Side-chain substitutions in a minibinder against a DUF538 family protein

The target, a DUF538 family protein from Pentapetalae: MAEKEGAIVKKGHEEGLKMALSLLEEYQLPAGLLPLADVIEVGFVKTTGYMWILQTKKVEHSFKMISKLVSYGAEITGYVEKKRIKKLKGVKAKELMLWPPVGDISVDDSPTGKIHFKSLAGITKTFPVEAFAAGQKGSRGATIKLSPCGGTSSTENCKSVDNMKSDNATATEL

The starting minibinder, 65 residues long: QNPSKSEKIQFTIIQIRYALRKYIRKANGDDDDDDDDDDDDFTIEELEEYLEQLIKMLIKLLKSQ

This is the structural model for those sequences.
């Protein structure tokens, strides 16, 4: 509760989405990092970087370039700073048939073009920032059999890809 | 290339060990005098939920023979 003290709050999809995208841009994070659908509310506390996002339901989004399915829950929270989101809650990245939560996302300070995800899968996963650019065709990629990438994926996550990526039951049916 | 059943089991076991190690650290009060360099972003509740998911997955994989 105290985390929300002094927040700027935007309600509704248009205003909430605009604020979320503005925060990503201001903190030098890729604009497609948070593919929100029906936003109810977005809040941000500038002094601490605390952010929360409420949307009507969970969204599963496929990042086609990296063949990764990521789940964005109805409530997402985290602490935003330049090129990083810490203590992230509500985001899970599919590994095989599991949904380890993602706790940290960071972009390199140097111009390596890389973004890093830290999850309970144990190993920090590294991807090209371009995979998360705005306007990527990821909104329908969740249903795509993005074939397990051959080796042209920018990172080594292709070898861990399992094709059990159904939209609905797979995440709960281990 | 599709990972084998054995590879899936090994991956699941590795993740259990990782998550369990973090769980035990938090349960033993590593916040007392131990200024850990890693700012752990995962709560006890998150670790418990993921461990449950992992255990269910492992059982499913073992039964699928």
């Amino acid at each position: 509760m105290a985390e929300k003290e002094g927040a700027i709050v935007k309600k509704g999809h248009e205003e909430g989405l605009k604020m979320a995208l503005s925060l990503l841009e201001e903190y030098q994070l890729p604009a497609g990092l948070l593919p929100l659908a029906d936003v109810i509310e977005v809040g941000f506390v500038k002094t601490t970087g605390y952010m929360w996002i409420l949307q009507t339901k969970k969204v599963e989004h496929s990042f086609k370039m990296i063949s990764k399915l990521v789940s964005y829950g109805a409530e997402i929270t985290g602490y935003v700073e330049k090129k990083r989101i810490k203590k992230l809650k509500g985001v899970k990245a599919k590994e095989l048939m599991l949904w380890p939560p993602v706790g940290d996302i960071s972009v390199d300070d140097s111009p390596t073009g890389k973004i890093h995800f830290k999850s309970l899968a144990g190993i920090t996963k590294t991807f090209p920032v371009e995979a998360f650019a705005a306007g990527q065709k990821g909104s329908r990629g969740a249903t795509i059999k993005l074939s397990p990438c051959g080796g042209t994926s920018s990172t080594e996550n292709c070898k861990s890809v399992d094709n059990m990526k159904s939209d609905n039951a797979t995440a709960t049916e281990l | 290339q599709n990972p084998s059943k054995s590879e899936k089991i090994q991956f699941t076991i590795i993740q259990i060990r990782y998550a369990l190690r973090k769980y035990i650290r938090k349960a033993n009060g590593d916040d007392d005098d131990d200024d850990d360099d890693d700012d752990d972003d995962f709560t006890i509740e998150e670790l418990e939920e993921y461990l449950e998911q992992l255990i269910k997955m492992l059982i499913k994989l073992l039964k699928s023979q």

The site includes a largely hydrophobic target loop from Leu96 to Pro101, a second patch around Leu120 and Ala121, and a charged edge at Lys87 and Lys89. The binder meets it with two helices and the loop between them. Residues numbered up to 65 below belong to the binder, and higher numbers to the target.

All structures and effects on binding described here are predicted by computation rather than measured in a laboratory. Each design is made from, and compared with, the best one so far, called the parent.

Design 1. The substitutions F11W and Q53M are predicted to weaken binding. In the parent, Phe11 lies against target Glu95 and Leu96, and Gln53 hydrogen-bonds to the Trp99 backbone. Methionine cannot replace that bond and tryptophan may be too bulky, but the variant cannot be placed reliably, so both explanations are tentative. The parent stays.

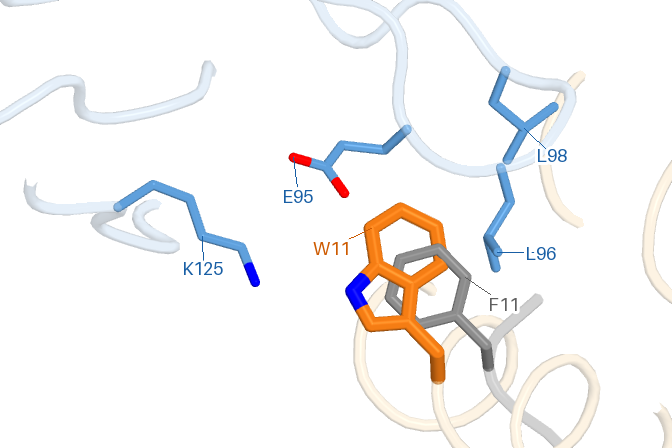
F11W beside target Glu95, Leu96 and Leu98, with the old side chain gray, the new one orange and target residues blue. In every panel, a dashed line is a polar contact in that particular model; some don't hold up in repeat predictions, and the text doesn't count them.

Design 2. Together, Y18L, K22R and M57Y are expected to enhance affinity greatly. On helix 2, Tyr57 keeps methionine's contacts with target Met97 and Leu98 and adds Leu96, which binder Lys8 now also reaches. On helix 1, Arg22 still meets Leu120, while Leu18 gives up tyrosine's contacts with Leu120 and Gly122. Broader coverage of the hydrophobic loop by a ring is a plausible cause, though not an isolated one. All three substitutions are carried forward.

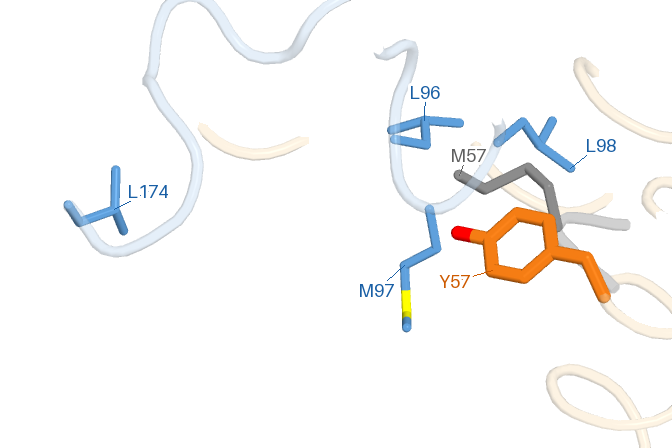
M57Y with target Leu96, Met97, Leu98 and Leu174.

Design 3. With P3M and I14T, the modelled interaction gets stronger. Near the binder's N terminus, Pro3 only grazes target Leu96, whereas the longer, flexible methionine settles against it, probably burying more nonpolar surface. Position 14 has no lasting target contact before or after, and Asp41 loses a salt bridge to Lys118. This design becomes the parent.

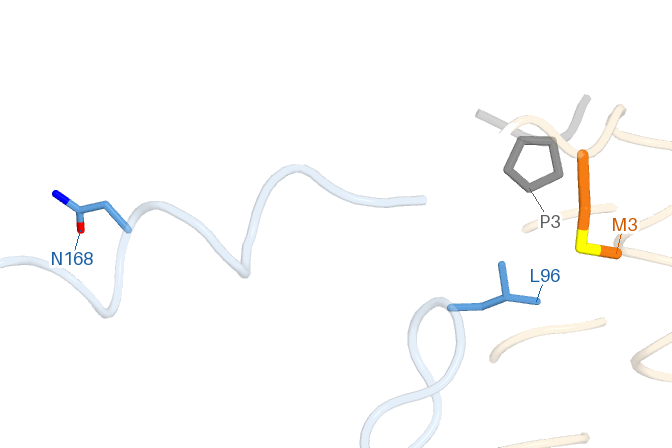
P3M with target Leu96 and Asn168.

Design 4. The variant carrying M3S and Q15E is expected to be a much weaker binder. Its position on the target is uncertain. Serine is probably too small to replace Met3 against Leu96, and glutamate cannot donate the hydrogen bond that Gln15, on helix 1, makes to the Ala121 backbone. The two effects cannot be separated here, and the pair is dropped.

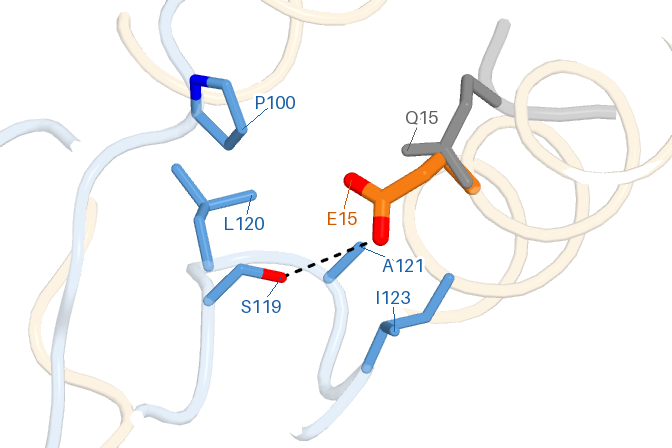
Q15E with target Leu120, Ala121 and Ile123.

Design 5. A27K, L54A and Y57F leave predicted binding about the same. Phe57 loses target Leu174 but still covers Leu96, Met97 and Leu98, suggesting that the ring matters more than the hydroxyl. Ala54 maintains contact with Leu98 despite its small size, and binder Gln15 and Tyr50 now touch that residue too. Position 27 remains off the interface. The parent is retained.

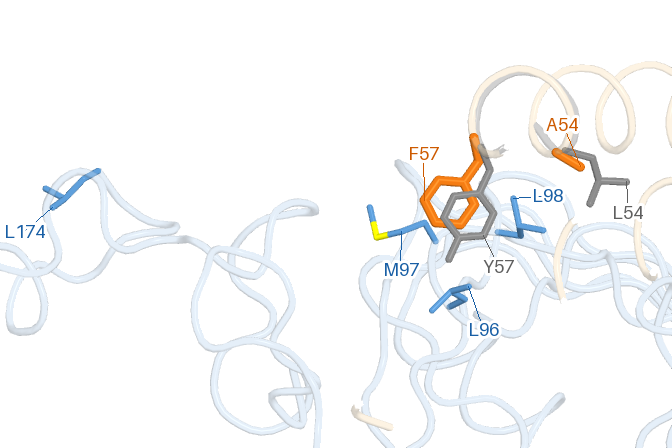
Y57F and L54A with target Leu96, Met97, Leu98 and Leu174.

Design 6. Q53R and K60L are expected to reduce affinity. Arg53 hydrogen-bonds to the target backbone at Leu98 as well as Trp99, but brings its positive charge close to Lys92, and repulsion may outweigh the added bond. Leu60 touches Leu174 as lysine did, while Arg22 loses Leu120. Neither substitution is kept.

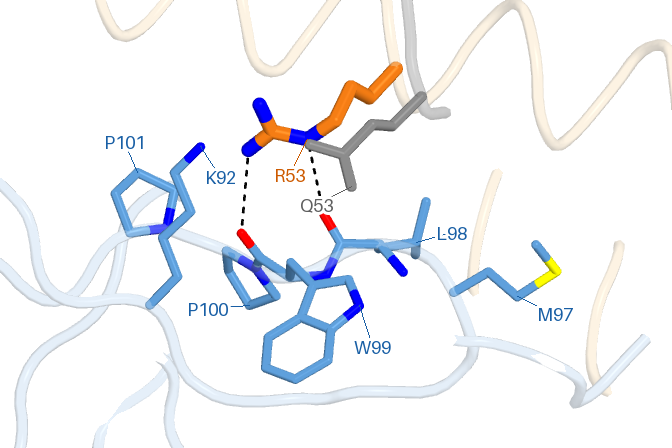
Q53R with target Lys92, Leu98 and Trp99.

Design 7. The modelled interaction gets much weaker with D41E and Y57I. In the connecting loop, Glu41 preserves the backbone hydrogen bond to target Lys89, but its longer side chain puts a negative charge near Asp104. Ile57 holds Met97 and Leu98 while losing Leu96 and Leu174, and Lys8 also leaves Leu96. Repulsion and lost coverage could both contribute, and the parent stands.

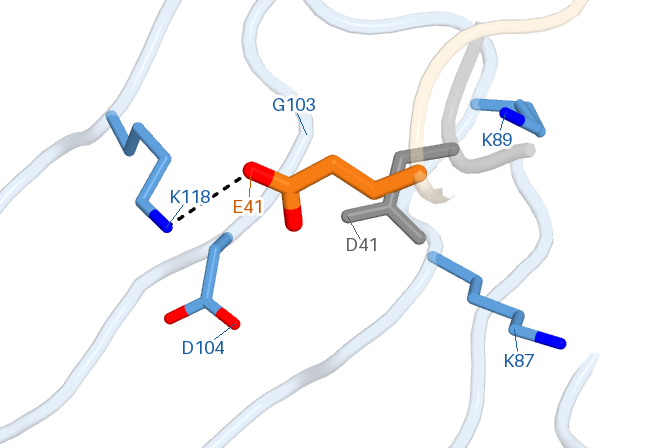
D41E with target Lys87, Lys89 and Asp104.

Design 8. F11Y, D40S and Y50F make little difference to expected affinity. Tyr11 rests on target Leu96 as phenylalanine did, and Phe50 keeps Pro100 and Leu120 while adding Ala121. Both aromatic positions thus appear tolerant of a hydroxyl gained or lost. Residue 40 makes no persistent target contact in either form. The parent is unchanged.

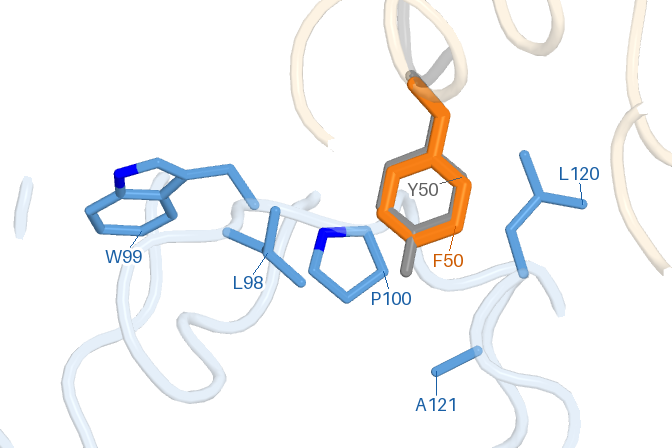
Y50F with target Pro100, Leu120 and Ala121.

Design 9. Combining F11Y, T43L and Y57L is predicted to weaken binding sharply. No dependable bound arrangement emerges, and the design is set aside. Tyr11 is tolerated in design 8 and Thr43 only brushes target Lys89, so suspicion falls on the loss of the Tyr57 ring from the hydrophobic loop, although a cost from Leu43 is not excluded.

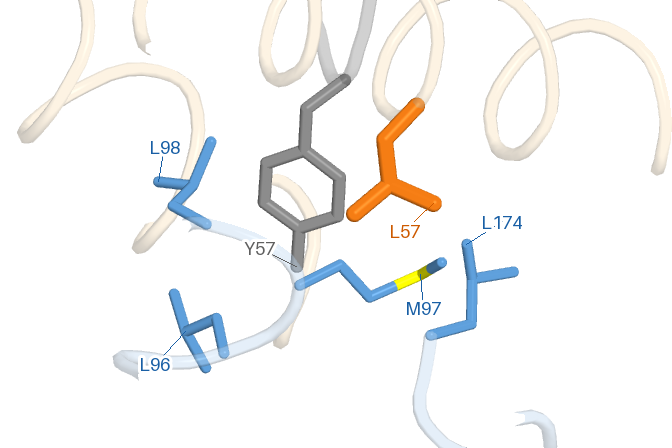
Y57L laid onto the parent's pose, with target Leu96, Met97, Leu98 and Leu174.

Design 10. R22Y, F42Y and E49Q give what is expected to be a weaker binder. Tyr22 adds contact with target Ala121, and Tyr42 trades contact with Ser119 for a hydrogen bond to the Leu120 backbone. Neutral Gln49, however, cannot keep the salt bridge between Glu49 and target Lys92, a loss that may exceed those gains. The parent stays.

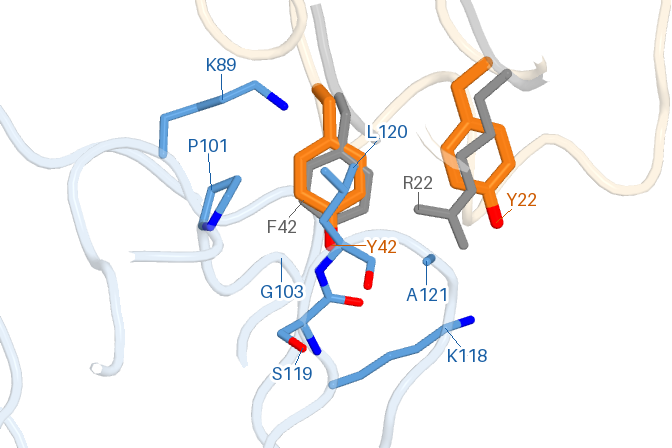
F42Y and R22Y with target Pro101, Gly103, Leu120 and Ala121.

Design 11. F11V with Q53F is expected to reduce affinity greatly. Valine offers target Leu96 less surface than Phe11 does, and a phenylalanine side chain at 53 cannot hydrogen-bond to the Trp99 backbone. These are inferences from the parent, because the variant's own placement is unreliable. Both substitutions are discarded.

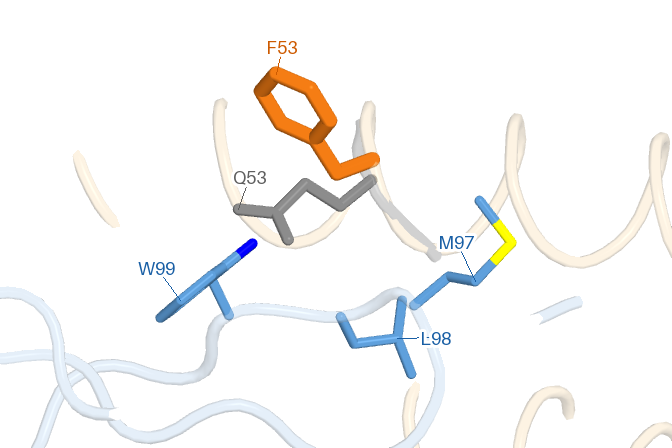
Q53F laid onto the parent's pose, with target Met97, Leu98 and Trp99.

Design 12. After Y50Q and S64F, the modelled interaction gets far weaker. The parent's Tyr50 spans target Pro100 and Leu120, linking the two hydrophobic patches, whereas Ser64 scarcely reaches Leu174. Replacing the central ring with a polar amide seems the likelier cause, though the new complex is too uncertain to show it. The parent is retained.

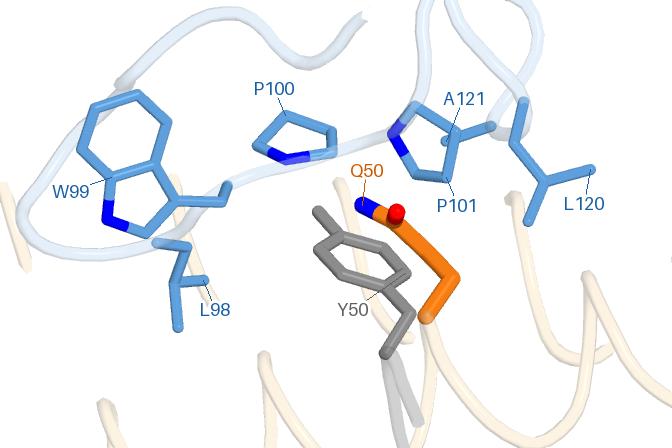
Y50Q with target Trp99, Pro100, Pro101 and Leu120.

Design 13. Q15F, L54V and Y57M are predicted to weaken binding greatly. Phe15 gives up the hydrogen bond to target Ala121 and lies against Leu96 and Leu98 instead. Val54 keeps Leu98, but Met57 loses Leu96 and Leu174. The binder shifts and Glu49 loses its salt bridge to Lys92, for which new Asp41 contacts with Lys87 and Gly103 apparently do not compensate. None of the substitutions is kept.

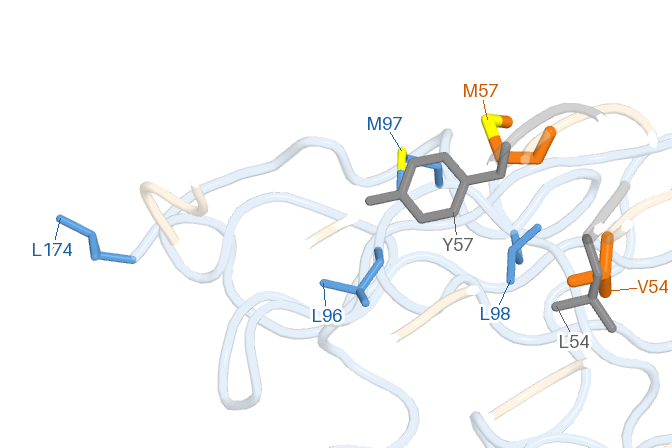
Y57M and L54V with target Leu96, Met97, Leu98 and Leu174.

Design 14. E46W and Y57E are expected to produce a much weaker binder. The first removes the helix 2 carboxylate that pairs with target Lys89, and the second puts a charge where a ring covered the hydrophobic loop. Either could be costly, and there is no trustworthy model of the complex to distinguish them. The parent stands.

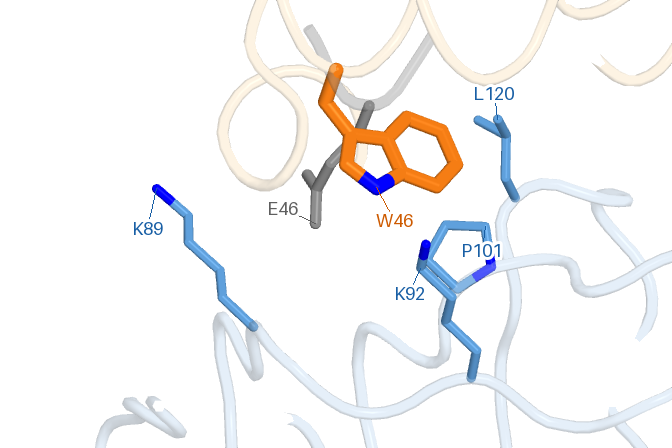
E46W with target Lys89, Lys92 and Pro101.

Design 15. With F42Y and K60Y, predicted affinity is essentially unchanged. Tyr42 retains phenylalanine's contacts and adds hydrogen bonds to the target backbone at Gly103, Lys118 and Leu120, while residue 60 moves from Leu174 to Met97. The new bonds may only repay the cost of removing water from the polar groups involved. The parent stays.

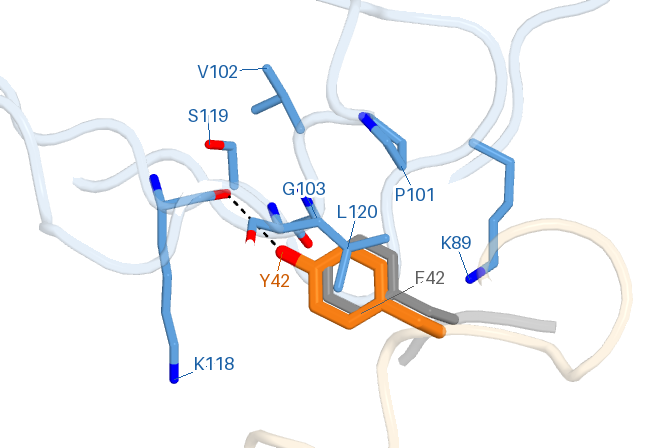
F42Y with target Gly103, Lys118, Ser119 and Leu120.

Design 16. A19V, F42Y and L47Y are predicted to strengthen binding. Val19 on helix 1 reaches target Leu120, which alanine did not, and Tyr47 on helix 2 keeps leucine's contact there, although Arg22 loses its own. Tyr42 hydrogen-bonds to the backbone of Gly103, Ser119 and Leu120. Since designs 10 and 15 contain F42Y without improving, the gain may depend on fuller enclosure of Leu120 by Val19 or Tyr47. All three pass into the new parent.

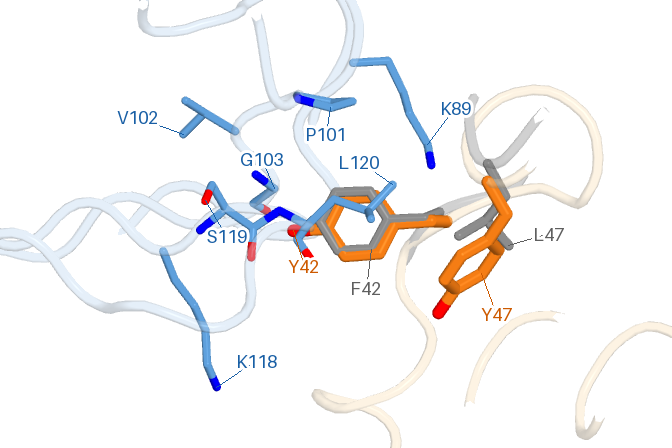
F42Y and L47Y with target Gly103, Ser119 and Leu120.

Design 17. M3G, Y50E and Y57M are expected to reduce affinity sharply. Gly3 and Met57 both lose target Leu96, while Glu50 leaves Trp99 and Pro100 and sets a charge against nonpolar Pro101 and Leu120. The binder moves, breaking the hydrogen bonds from Tyr42 to Leu120 and from Gln53 to Trp99. Poorer hydrophobic coverage at several points is a likely explanation, and the design is dropped.

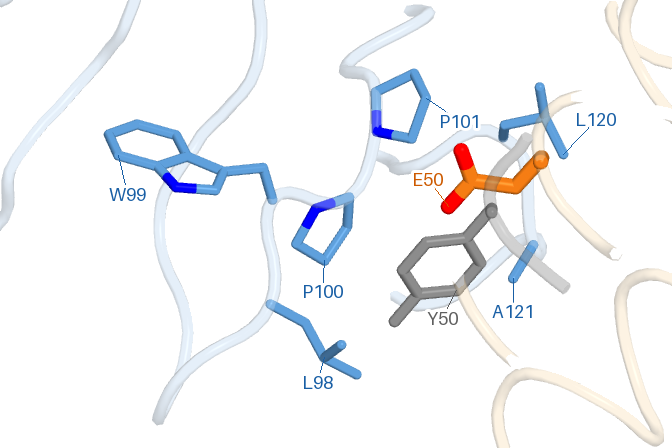
Y50E with target Trp99, Pro100, Pro101 and Leu120.

Design 18. The modelled interaction gets stronger with N2H and Q15E. Residue 2 has no stable target contact in either form, and Glu15 stays against Ala121 without glutamine's hydrogen bond. Phe11 gains Glu95 and Tyr50 loses Leu120. These contacts do not explain the gain, but the result suggests that design 4 suffers from M3S or from its different parent, rather than from Glu15 alone. Both substitutions are kept.

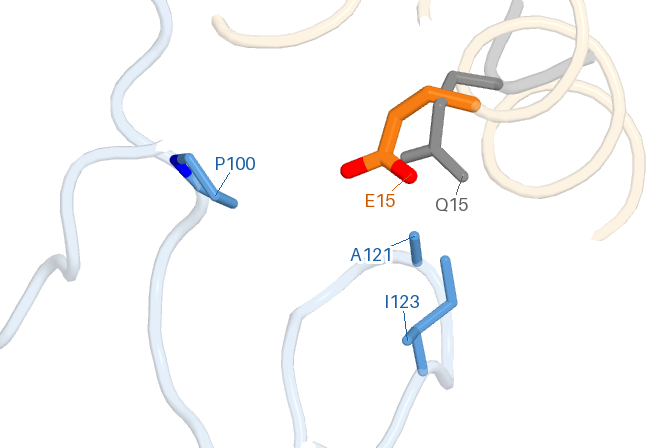
Q15E with target Pro100, Ala121 and Ile123.

Design 18 is the best overall, with a confidently modelled interface and much stronger predicted binding than the start. It carries N2H, P3M, I14T, Q15E, Y18L, A19V, K22R, F42Y, L47Y and M57Y.

Its sequence is: QHMSKSEKIQFTITEIRLVLRRYIRKANGDDDDDDDDDDDDYTIEEYEEYLEQLIKYLIKLLKSQ

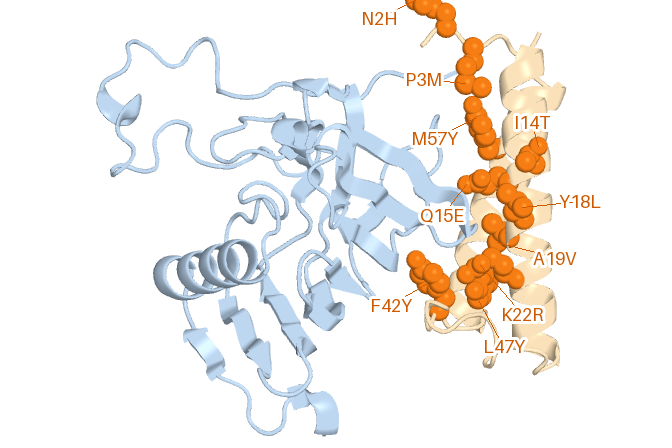
The whole final complex, with the target pale blue, the binder pale orange and side chains that differ from the start as orange spheres.

Because every design combines substitutions, the needs of single positions remain inferences. The predictions chiefly favor broad nonpolar coverage of target Leu96, Met97 and Leu98. Binder position 57 does best with tyrosine or phenylalanine, supported by methionine at 3 and phenylalanine or tyrosine at 11, while position 54 tolerates a side chain as small as alanine. Around target Leu120, they favor the combination of Val19, Tyr42 and Tyr47, with an aromatic ring at 50 lying over Pro100 between the patches.

At the polar margins, the predictions favor keeping Gln53 bonded to the target's Trp99 backbone, the short Asp41 in the connecting loop, and glutamates at 46 and 49 facing Lys89 and Lys92. They disfavor designs that remove the ring at 50 or 57, shrink residue 3 or 11, or bring like charges together, as with Arg53 near target Lys92 or Glu41 near target Asp104.